# Mutating a nanobody against a zinc finger CGNR domain-containing protein

The nanobody studied here covers a mostly helical surface of its target, a zinc finger CGNR domain-containing protein. Acidic and basic side chains lie there alongside hydrophobic ones, and a short stretch of loop completes the site.

Target sequence: MHLNPYGEDAVKLAADLANRRPADACELTDRCRAAGLVVEGPATPEDLERTGEVLDAWEKVVDTTDEHERAELVNRMLAAAAAYPRMTNHVGTGWHLHYRDAGQPLGGVLFSLIAVGTALHLAGRGVHRLRRCAVTECTTIFADTSRTGRQRYCSPRCANRDAVRRHRARVA

Starting nanobody: QLQLVESGGGLVQAGGSMRLSCAASGTDSVFYMGWHRQAPGKQRELVAKILFGITFYDDSVKGRFTISRDNTKNTVYLQMNSLKVEDTAVYYCAARTMRNVGETYWGQGTQVTVSS

Co-folded model of the target and the binder:
Amino acid sequence: MHLNPYGEDAVKLAADLANRRPADACELTDRCRAAGLVVEGPATPEDLERTGEVLDAWEKVVDTTDEHERAELVNRMLAAAAAYPRMTNHVGTGWHLHYRDAGQPLGGVLFSLIAVGTALHLAGRGVHRLRRCAVTECTTIFADTSRTGRQRYCSPRCANRDAVRRHRARVA
Amino acid sequence: QLQLVESGGGLVQAGGSMRLSCAASGTDSVFYMGWHRQAPGKQRELVAKILFGITFYDDSVKGRFTISRDNTKNTVYLQMNSLKVEDTAVYYCAARTMRNVGETYWGQGTQVTVSS
Repeated sequence: MHLNPYGEDAVKLAADLANRRPADACELTDRCRAAGLVVEGPATPEDLERTGEVLDAWEKVVDTTDEHERAELVNRMLAAAAAYPRMTNHVGTGWHLHYRDAGQPLGGVLFSLIAVGTALHLAGRGVHRLRRCAVTECTTIFADTSRTGRQRYCSPRCANRDAVRRHRARVA
Repeated sequence: QLQLVESGGGLVQAGGSMRLSCAASGTDSVFYMGWHRQAPGKQRELVAKILFGITFYDDSVKGRFTISRDNTKNTVYLQMNSLKVEDTAVYYCAARTMRNVGETYWGQGTQVTVSS
């Protein structure tokens, strides 16, 4: 996978996978490939299980709102990843960072990618910029890449839903 | 090839405390270490785990049990406080490595008995 300098692609992949868990290994493979990750062979059922475990751990970071506690959790994930980023210019696409060990199963590749990408995104863009939609019944996780860093909703649809709710609460 | 050595079990009175240890020997990176337990006639169930550096607890032990890991020794600990008779079980250490996808390594189990 080609990561931008702020880890945005990795965080968006993590959010996508967490928001709609792959039903099987084939779907996991297809969605990782569609996101630009080089997956040499089809994912195994073990890769699917491992990926789900990575996402379970990652969602704890998402759900921790205290900035210092969140940073500590990210540091714990980084330590567990034992990942060493490498600069590469594979196929002449430009120099970028690559966050995986050769020969790791997909679950390990995803863990390293997500741990490092989350750290880069939060450190580069703001530690608060990963959260769930403010609509109570919506559980959608999003990375806040807005200019202001004050995005509260995963989509305009959810923003409108909440505006209608607040209006009704005022006139009741 | 990962080997797990458990220690620390035994008999304790309700309300007491006990600490279990599990040392993992081997060179592989361990992304999962955890404790499971099996009471007589019941299925083995998760008690606590450290998964990719993040701790998780079963609701029945939250606030009473603490899992921790010493990465330099590749050892996981389970501090069990405010023990109840229903905590009586064989406790198993479990670990998983990145290189052996799908393989969970288990310890021999250690008996914890909580008397009233």

Residues are numbered sequentially along each chain, not by an antibody scheme. All structures and effects described here come from computation rather than experiment. Each mutant is made from the best design so far, called the reference, and compared with it.

## 1. Arg96→Tyr

Arg96, in the binder's CDR3, forms salt bridges with target Glu49 and Glu53. The model says that Arg96→Tyr greatly weakens the interface.

The mutant cannot be placed on the target with confidence. A neutral aromatic ring is probably a poor substitute for a positive charge beside these carboxylates. The starting design remains the reference.

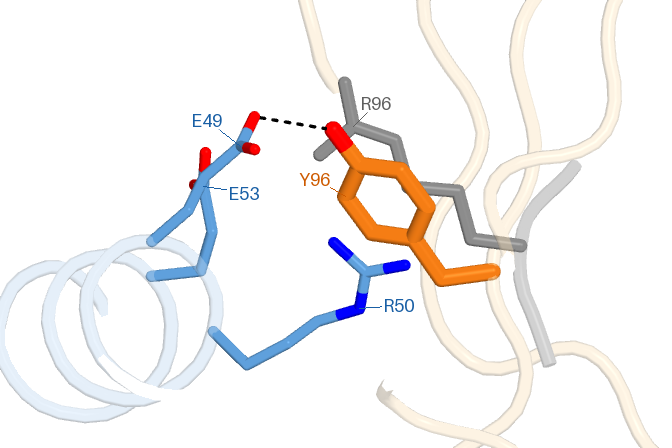
Arg96→Tyr, with the old side chain in gray, the new one in orange, and target Glu49, Arg50 and Glu53 in blue. Throughout, dashed lines are the polar contacts of just the one model drawn; a bond that most other predictions lack is treated as absent in the text.

## 2. Arg96→Lys

The same arginine, paired with target Glu49 and Glu53, now becomes lysine. For this mutant, predicted affinity rises relative to the reference.

Lys96 keeps the bridge to Glu53. Binder Phe31, Leu51 and Met98 gain contacts with target Glu53, Ala57 and Arg50, respectively, while binder Val101 leaves target Pro105. A slimmer cation may let the surrounding loops settle more closely. This mutant becomes the reference.

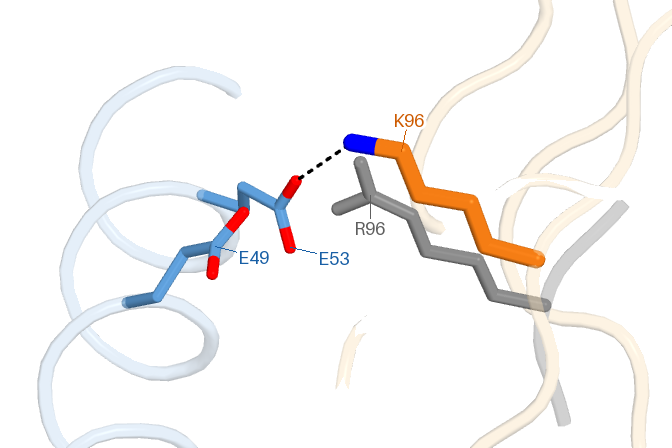
Arg96→Lys beside target Glu49 and Glu53.

## 3. Phe31→Tyr and Ile54→Tyr

Phe31 in CDR1 rests against target Arg50 and Glu53, and Ile54 in CDR2 against target Ala57, Lys60, Leu73 and Met77. The expected effect on affinity of making both tyrosine is detrimental.

The binder shifts. Tyr31 moves to target Ala80, and Tyr54 keeps only Lys60 and Leu73. Binder Phe52 trades target Arg50, Glu53 and Val54 for Ala57 and Arg76, while binder Lys49 pairs with target Asp56. A ring may be too bulky for the isoleucine's site, although either mutation could be responsible. Neither is kept.

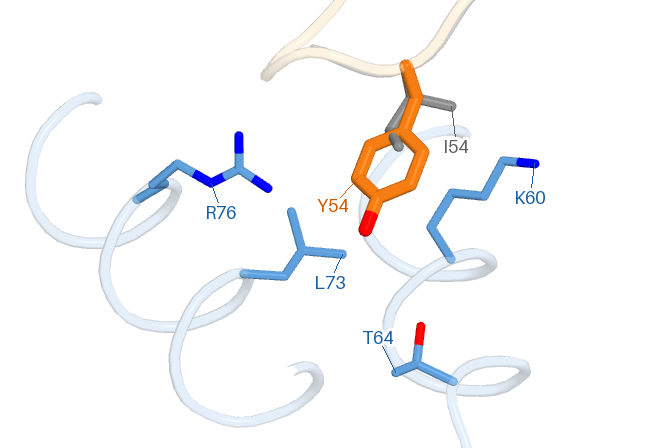
Ile54→Tyr near target Lys60, Thr64, Leu73 and Arg76, with the old binder superimposed on the new pose.

## 4. Phe56→Leu

In the reference, Phe56 of CDR2 lies against target Ala57. With leucine in its place, binding is predicted to be severely impaired.

No reliable pose emerges, so there are no new contacts to interpret. With its present neighbours, the loop may depend on the ring's broad surface to seat itself. The reference is unchanged.

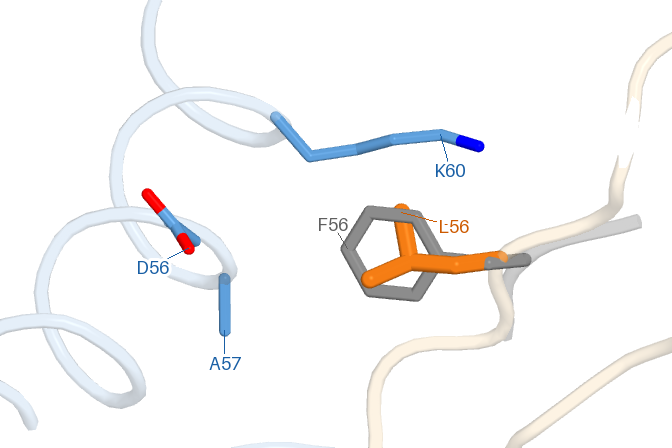
Phe56→Leu with target Asp56, Ala57 and Lys60.

## 5. Ile54→Val

This mutation removes one carbon from binder Ile54, which touches target Ala57, Lys60, Leu73 and Met77. According to the model, it weakens the interface.

Valine retains the other partners but no longer reaches Leu73. Isoleucine's extra length probably helps fill this largely hydrophobic patch, and Ile54 stays.

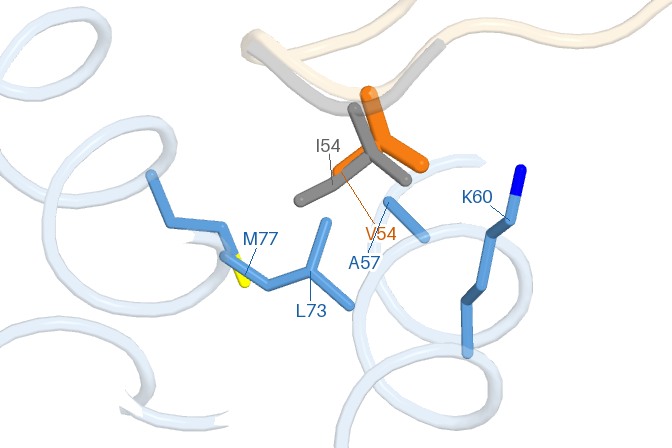
Ile54→Val among target Ala57, Lys60, Leu73 and Met77.

## 6. Leu51→Val, Met98→Tyr and Val101→Ala

Leu51 in CDR2 contacts target Glu53 and Ala57. In CDR3, Met98 lies against target Arg50 and Gly108, and Val101 grazes target Glu46. For the triple mutant, computed affinity falls below that of the reference.

Val51 only brushes the leucine's partners, Tyr98 keeps Gly108 but loses Arg50, and Ala101 remains marginal. Looser packing is a plausible cause, but the cost cannot be assigned to one mutation. All three are dropped.

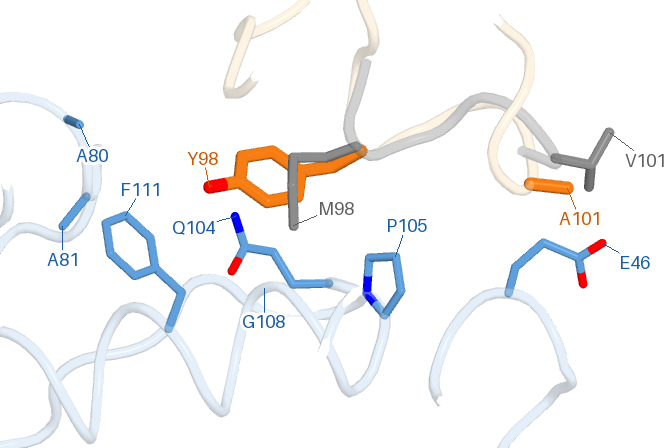
Met98→Tyr and Val101→Ala, with target residues including Glu46, Pro105, Gly108 and Phe111.

## 7. Thr55→Glu and Val101→Ser

Thr55 in CDR2 makes a backbone hydrogen bond to target Lys60, while binder Val101 just reaches target Glu46. The predicted effect of this pair on affinity is beneficial.

Glu55 forms a salt bridge with target Arg76 in place of the hydrogen bond. Ser101 stays at the fringe, and binder Leu51 loses target Ala57. The new charge pair is the likeliest explanation, though it is not tested apart from the serine. Both mutations enter the reference.

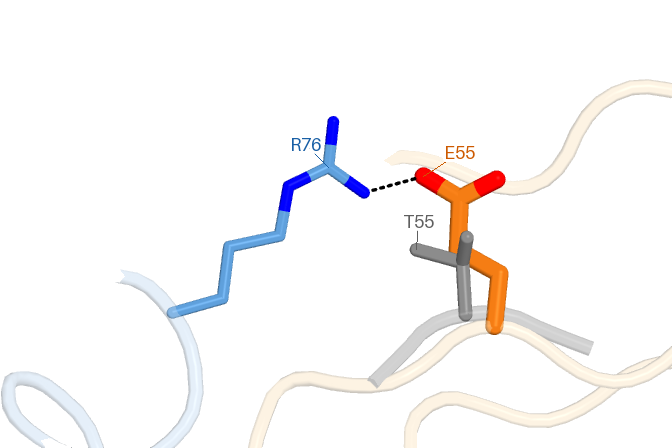
Thr55→Glu with target Arg76.

## 8. Phe31→Asn

Binder Phe31 now leans on target Arg50. Under Phe31→Asn, modelled binding is impaired.

Asn31 makes no lasting contact with the target. An aromatic ring can lie along an arginine side chain, whereas a short polar amide probably lacks the reach and surface to do so here. Phe31 is retained.

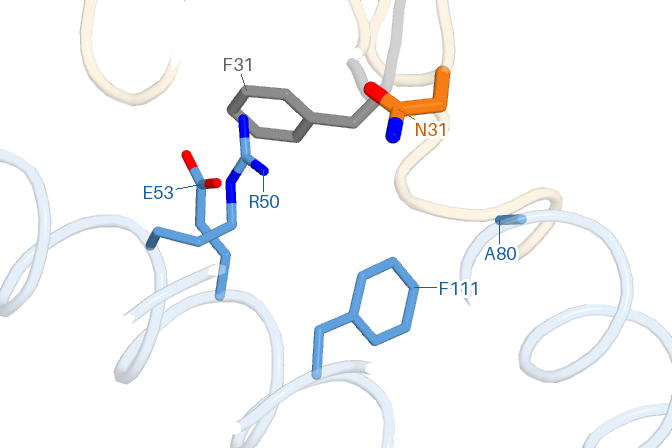
Phe31→Asn with target Arg50, Glu53, Ala80 and Phe111.

## 9. Glu55→Thr and Phe56→Ser

Binder Glu55 pairs with target Arg76, and its neighbour Phe56 covers target Asp56, Ala57 and Lys60. The model indicates that restoring threonine and introducing serine weakens the interface sharply.

The prediction gives no dependable placement. Threonine is compatible with a defined pose in earlier references, which casts suspicion on the small, polar serine, but losing the charge and the hydrophobic surface may both matter. The reference stands.

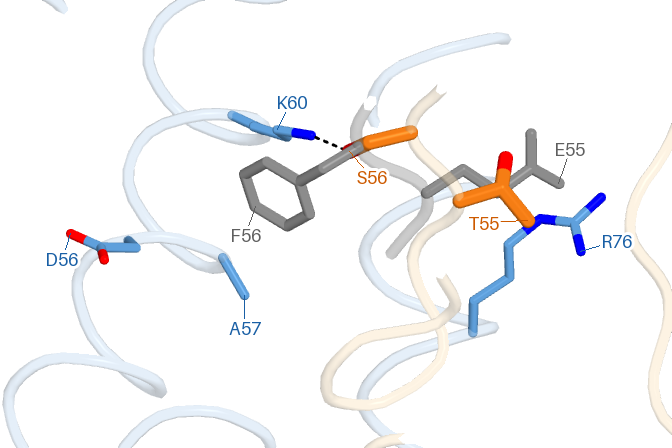
Phe56→Ser and Glu55→Thr with target Asp56, Ala57, Lys60 and Arg76.

## 10. Phe31→Tyr and Phe56→Ile

Two binder rings change: Phe31, on target Arg50, and Phe56, on target Asp56, Ala57 and Lys60. Predicted affinity for this mutant falls far below that of the reference.

Tyr31 contacts Arg50 and target Glu53, hydrogen bonding to the latter, and binder Met98 gains a backbone hydrogen bond to Arg50. Ile56, however, merely skims Lys60. Isoleucine branches close to the backbone and may fit this spot poorly, though its effect is not isolated. Added hydrogen bonds do not guarantee a better design, and neither mutation is kept.

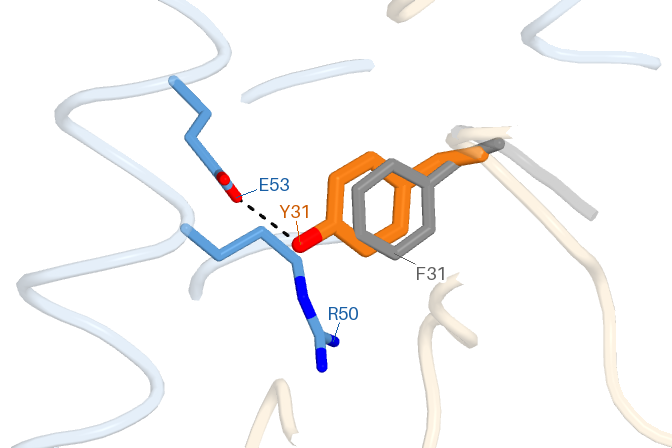
Phe31→Tyr beside target Arg50 and Glu53.

## 11. Glu55→Asp and Asn100→Arg

Binder Glu55 bridges to target Arg76, and Asn100 in CDR3 lightly touches target Glu46. The computed effect of these mutations on affinity is favorable.

Asp55 keeps the salt bridge and adds a backbone hydrogen bond to target Lys60, while Arg100 finds no steady partner. The shorter acid may let the loop engage both basic residues at once, although a longer-range effect of Arg100 cannot be excluded. Both mutations are carried forward.

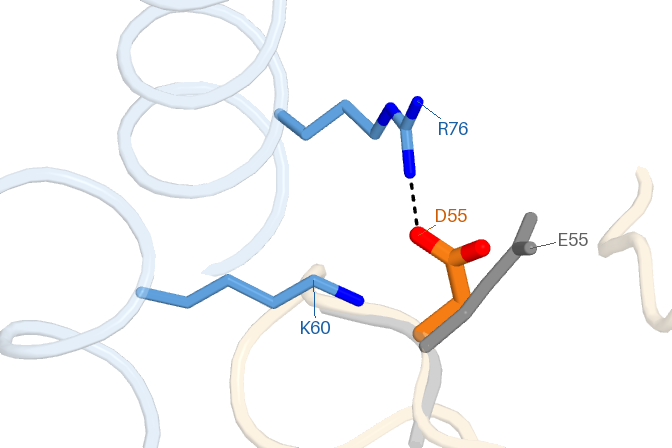
Glu55→Asp with target Lys60 and Arg76.

## 12. Leu51→Val, Phe52→Tyr and Phe56→Leu

All three positions lie in CDR2. Leu51 touches target Glu53, Phe52 sits against target Arg50, Glu53, Val54 and Phe111, and Phe56 meets target Ala57 and Lys60. With the three mutations together, binding is predicted to improve.

Val51 contacts Glu53 and Ala57, Tyr52 lies against target Val54, Ala80 and Phe111, and Leu56 rests on target Asp56 and Lys60. Target Glu53 also gains packing from binder Phe31 and Tyr32 and a salt bridge from binder Lys49.

Leu56 fares very badly alone in mutant 4, and Val51 belongs to the unsuccessful mutant 6, so context appears to matter. Perhaps the ring at position 52, by moving off Glu53, lets the loop sit differently. The whole set joins the reference.

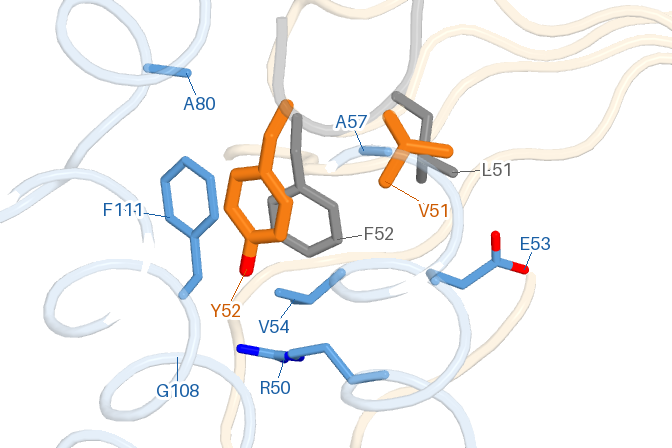
Phe52→Tyr and Leu51→Val, with target residues including Glu53, Val54, Ala57, Ala80 and Phe111.

## 13. Tyr52→Trp, Arg100→Leu and Ser101→Asn

Binder Tyr52 contacts target Val54, Ala80 and Phe111. In CDR3, Arg100 now brushes target Gln104 and Pro105, and Ser101 grazes target Glu46. The model says that this combination weakens the interface.

Trp52 keeps Val54 and Phe111 but loses Ala80, and binder Val51 loses target Ala57. Binder Leu100 and Met98 pick up Pro105, while Asn101 has no stable contact. The larger ring may disturb CDR2 more than the new CDR3 contacts can repay. None of the mutations is adopted.

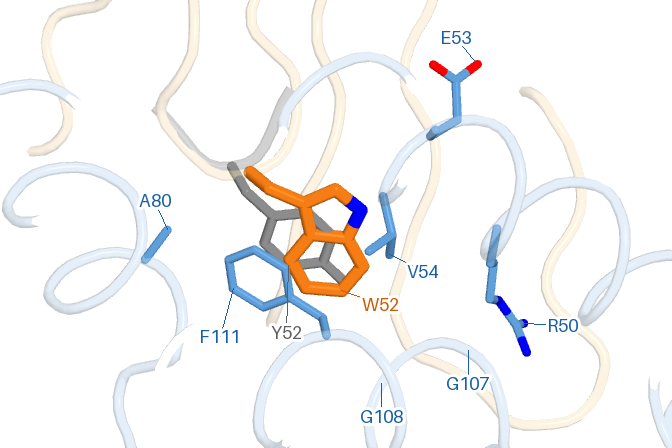
Tyr52→Trp, with target residues including Val54, Ala80 and Phe111.

## 14. Phe31→Trp and Lys96→Ala

Binder Phe31 lies on target Arg50 and Glu53, and binder Lys96 now bridges to both target Glu49 and Glu53. For this double mutant, expected affinity drops steeply relative to the reference.

The binder changes position. Trp31 adds target Val54 to its contacts, and Ala96 touches only Arg50. That arginine gains hydrogen bonds with binder Gly102 and Thr104 but loses the one with Met98. Removing the charge at position 96 is the probable main cost, in line with mutant 1, though the tryptophan may contribute. The reference is retained.

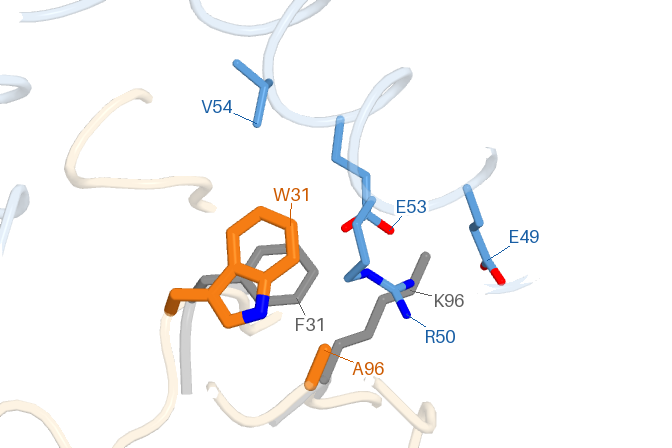
Phe31→Trp and Lys96→Ala with target Glu49, Arg50, Glu53 and Val54.

## 15. Lys49→Arg and Tyr52→Phe

In CDR2, Lys49 forms salt bridges with target Glu53 and Asp56, and Tyr52 meets target Val54, Ala80 and Phe111. The predicted effect of these conservative mutations on affinity is detrimental.

Arg49 preserves the bridges, but Phe52 exchanges Ala80 for Glu53, and binder Val51 loses target Ala57. Binder Met98 gives up its hydrogen bond to target Arg50 and settles against Pro105 and Gly108. This suggests that tyrosine helps position the loop, although the bulkier arginine could also be at fault. Both mutations are discarded.

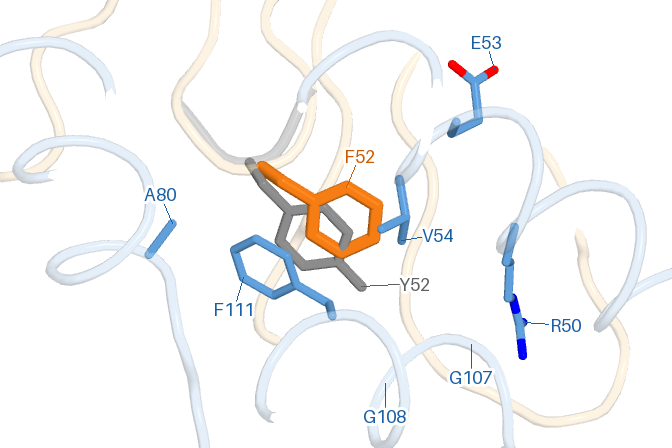
Tyr52→Phe, with target residues including Glu53, Val54, Ala80 and Phe111.

## 16. Lys49→His, Tyr52→Trp and Ser101→Lys

Binder Lys49 pairs with target Glu53 and Asp56, Tyr52 covers target Val54, Ala80 and Phe111, and Ser101 just reaches target Glu46. Under these three mutations, modelled binding is greatly impaired.

His49 has no consistent partner, and Lys101 stays peripheral. Trp52 leaves Ala80 and spreads over target Glu53, Val54, Gly107, Gly108 and Phe111. Binder Phe31 and Tyr32 lose Glu53, and Val51 loses target Ala57. Histidine is short and mostly uncharged at neutral pH, so lost salt bridges probably compound crowding by the tryptophan. The mutant is set aside.

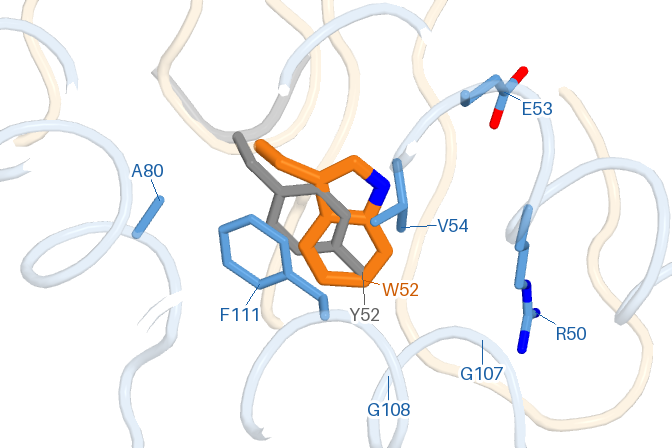
Tyr52→Trp, with target residues including Glu53, Val54, Gly107, Gly108 and Phe111.

## The resulting design

Mutant 12 is the best design overall, with a confidently modelled interface and predicted binding far better than at the start. It carries Leu51→Val, Phe52→Tyr, Thr55→Asp, Phe56→Leu, Arg96→Lys, Asn100→Arg and Val101→Ser.

Final sequence: QLQLVESGGGLVQAGGSMRLSCAASGTDSVFYMGWHRQAPGKQRELVAKIVYGIDLYDDSVKGRFTISRDNTKNTVYLQMNSLKVEDTAVYYCAAKTMRRSGETYWGQGTQVTVSS

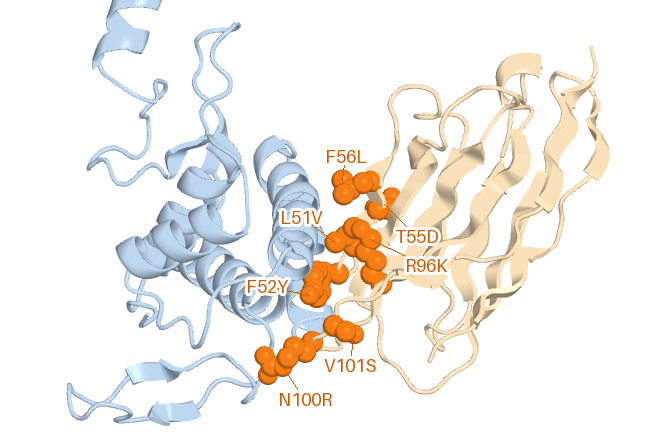
The final complex, with the target in pale blue, the binder in pale orange and the side chains that differ from the start as orange spheres.

## What this target wants from a binder

The predictions favor complementary charges. Lysines at binder positions 49 and 96 meet the acidic stretch of target Glu49, Glu53 and Asp56. An acid at binder position 55, aspartate in the best design, meets target Lys60 and Arg76.

They also favor closely fitted packing. Binder Phe31 lies on target Arg50 and Glu53, Ile54 reaches target Leu73 and Met77, and Tyr52 covers target Val54, Ala80 and Phe111. Binder position 56 appears to need a sizeable hydrophobic side chain: phenylalanine, or leucine when accompanied by Val51 and Tyr52. Binder Tyr32 and Met98 add supporting contacts, while positions 100 and 101 are peripheral and show no clear preference.

The predictions argue against removing the positive charge at binder position 49 or 96, shrinking Phe31 or Ile54, and placing serine or isoleucine at 56. Mutants with larger rings at 31 or 54, or tryptophan at 52, also fare worse. Much of this evidence comes from combined mutations, so each preference is best rechecked whenever neighbouring residues change.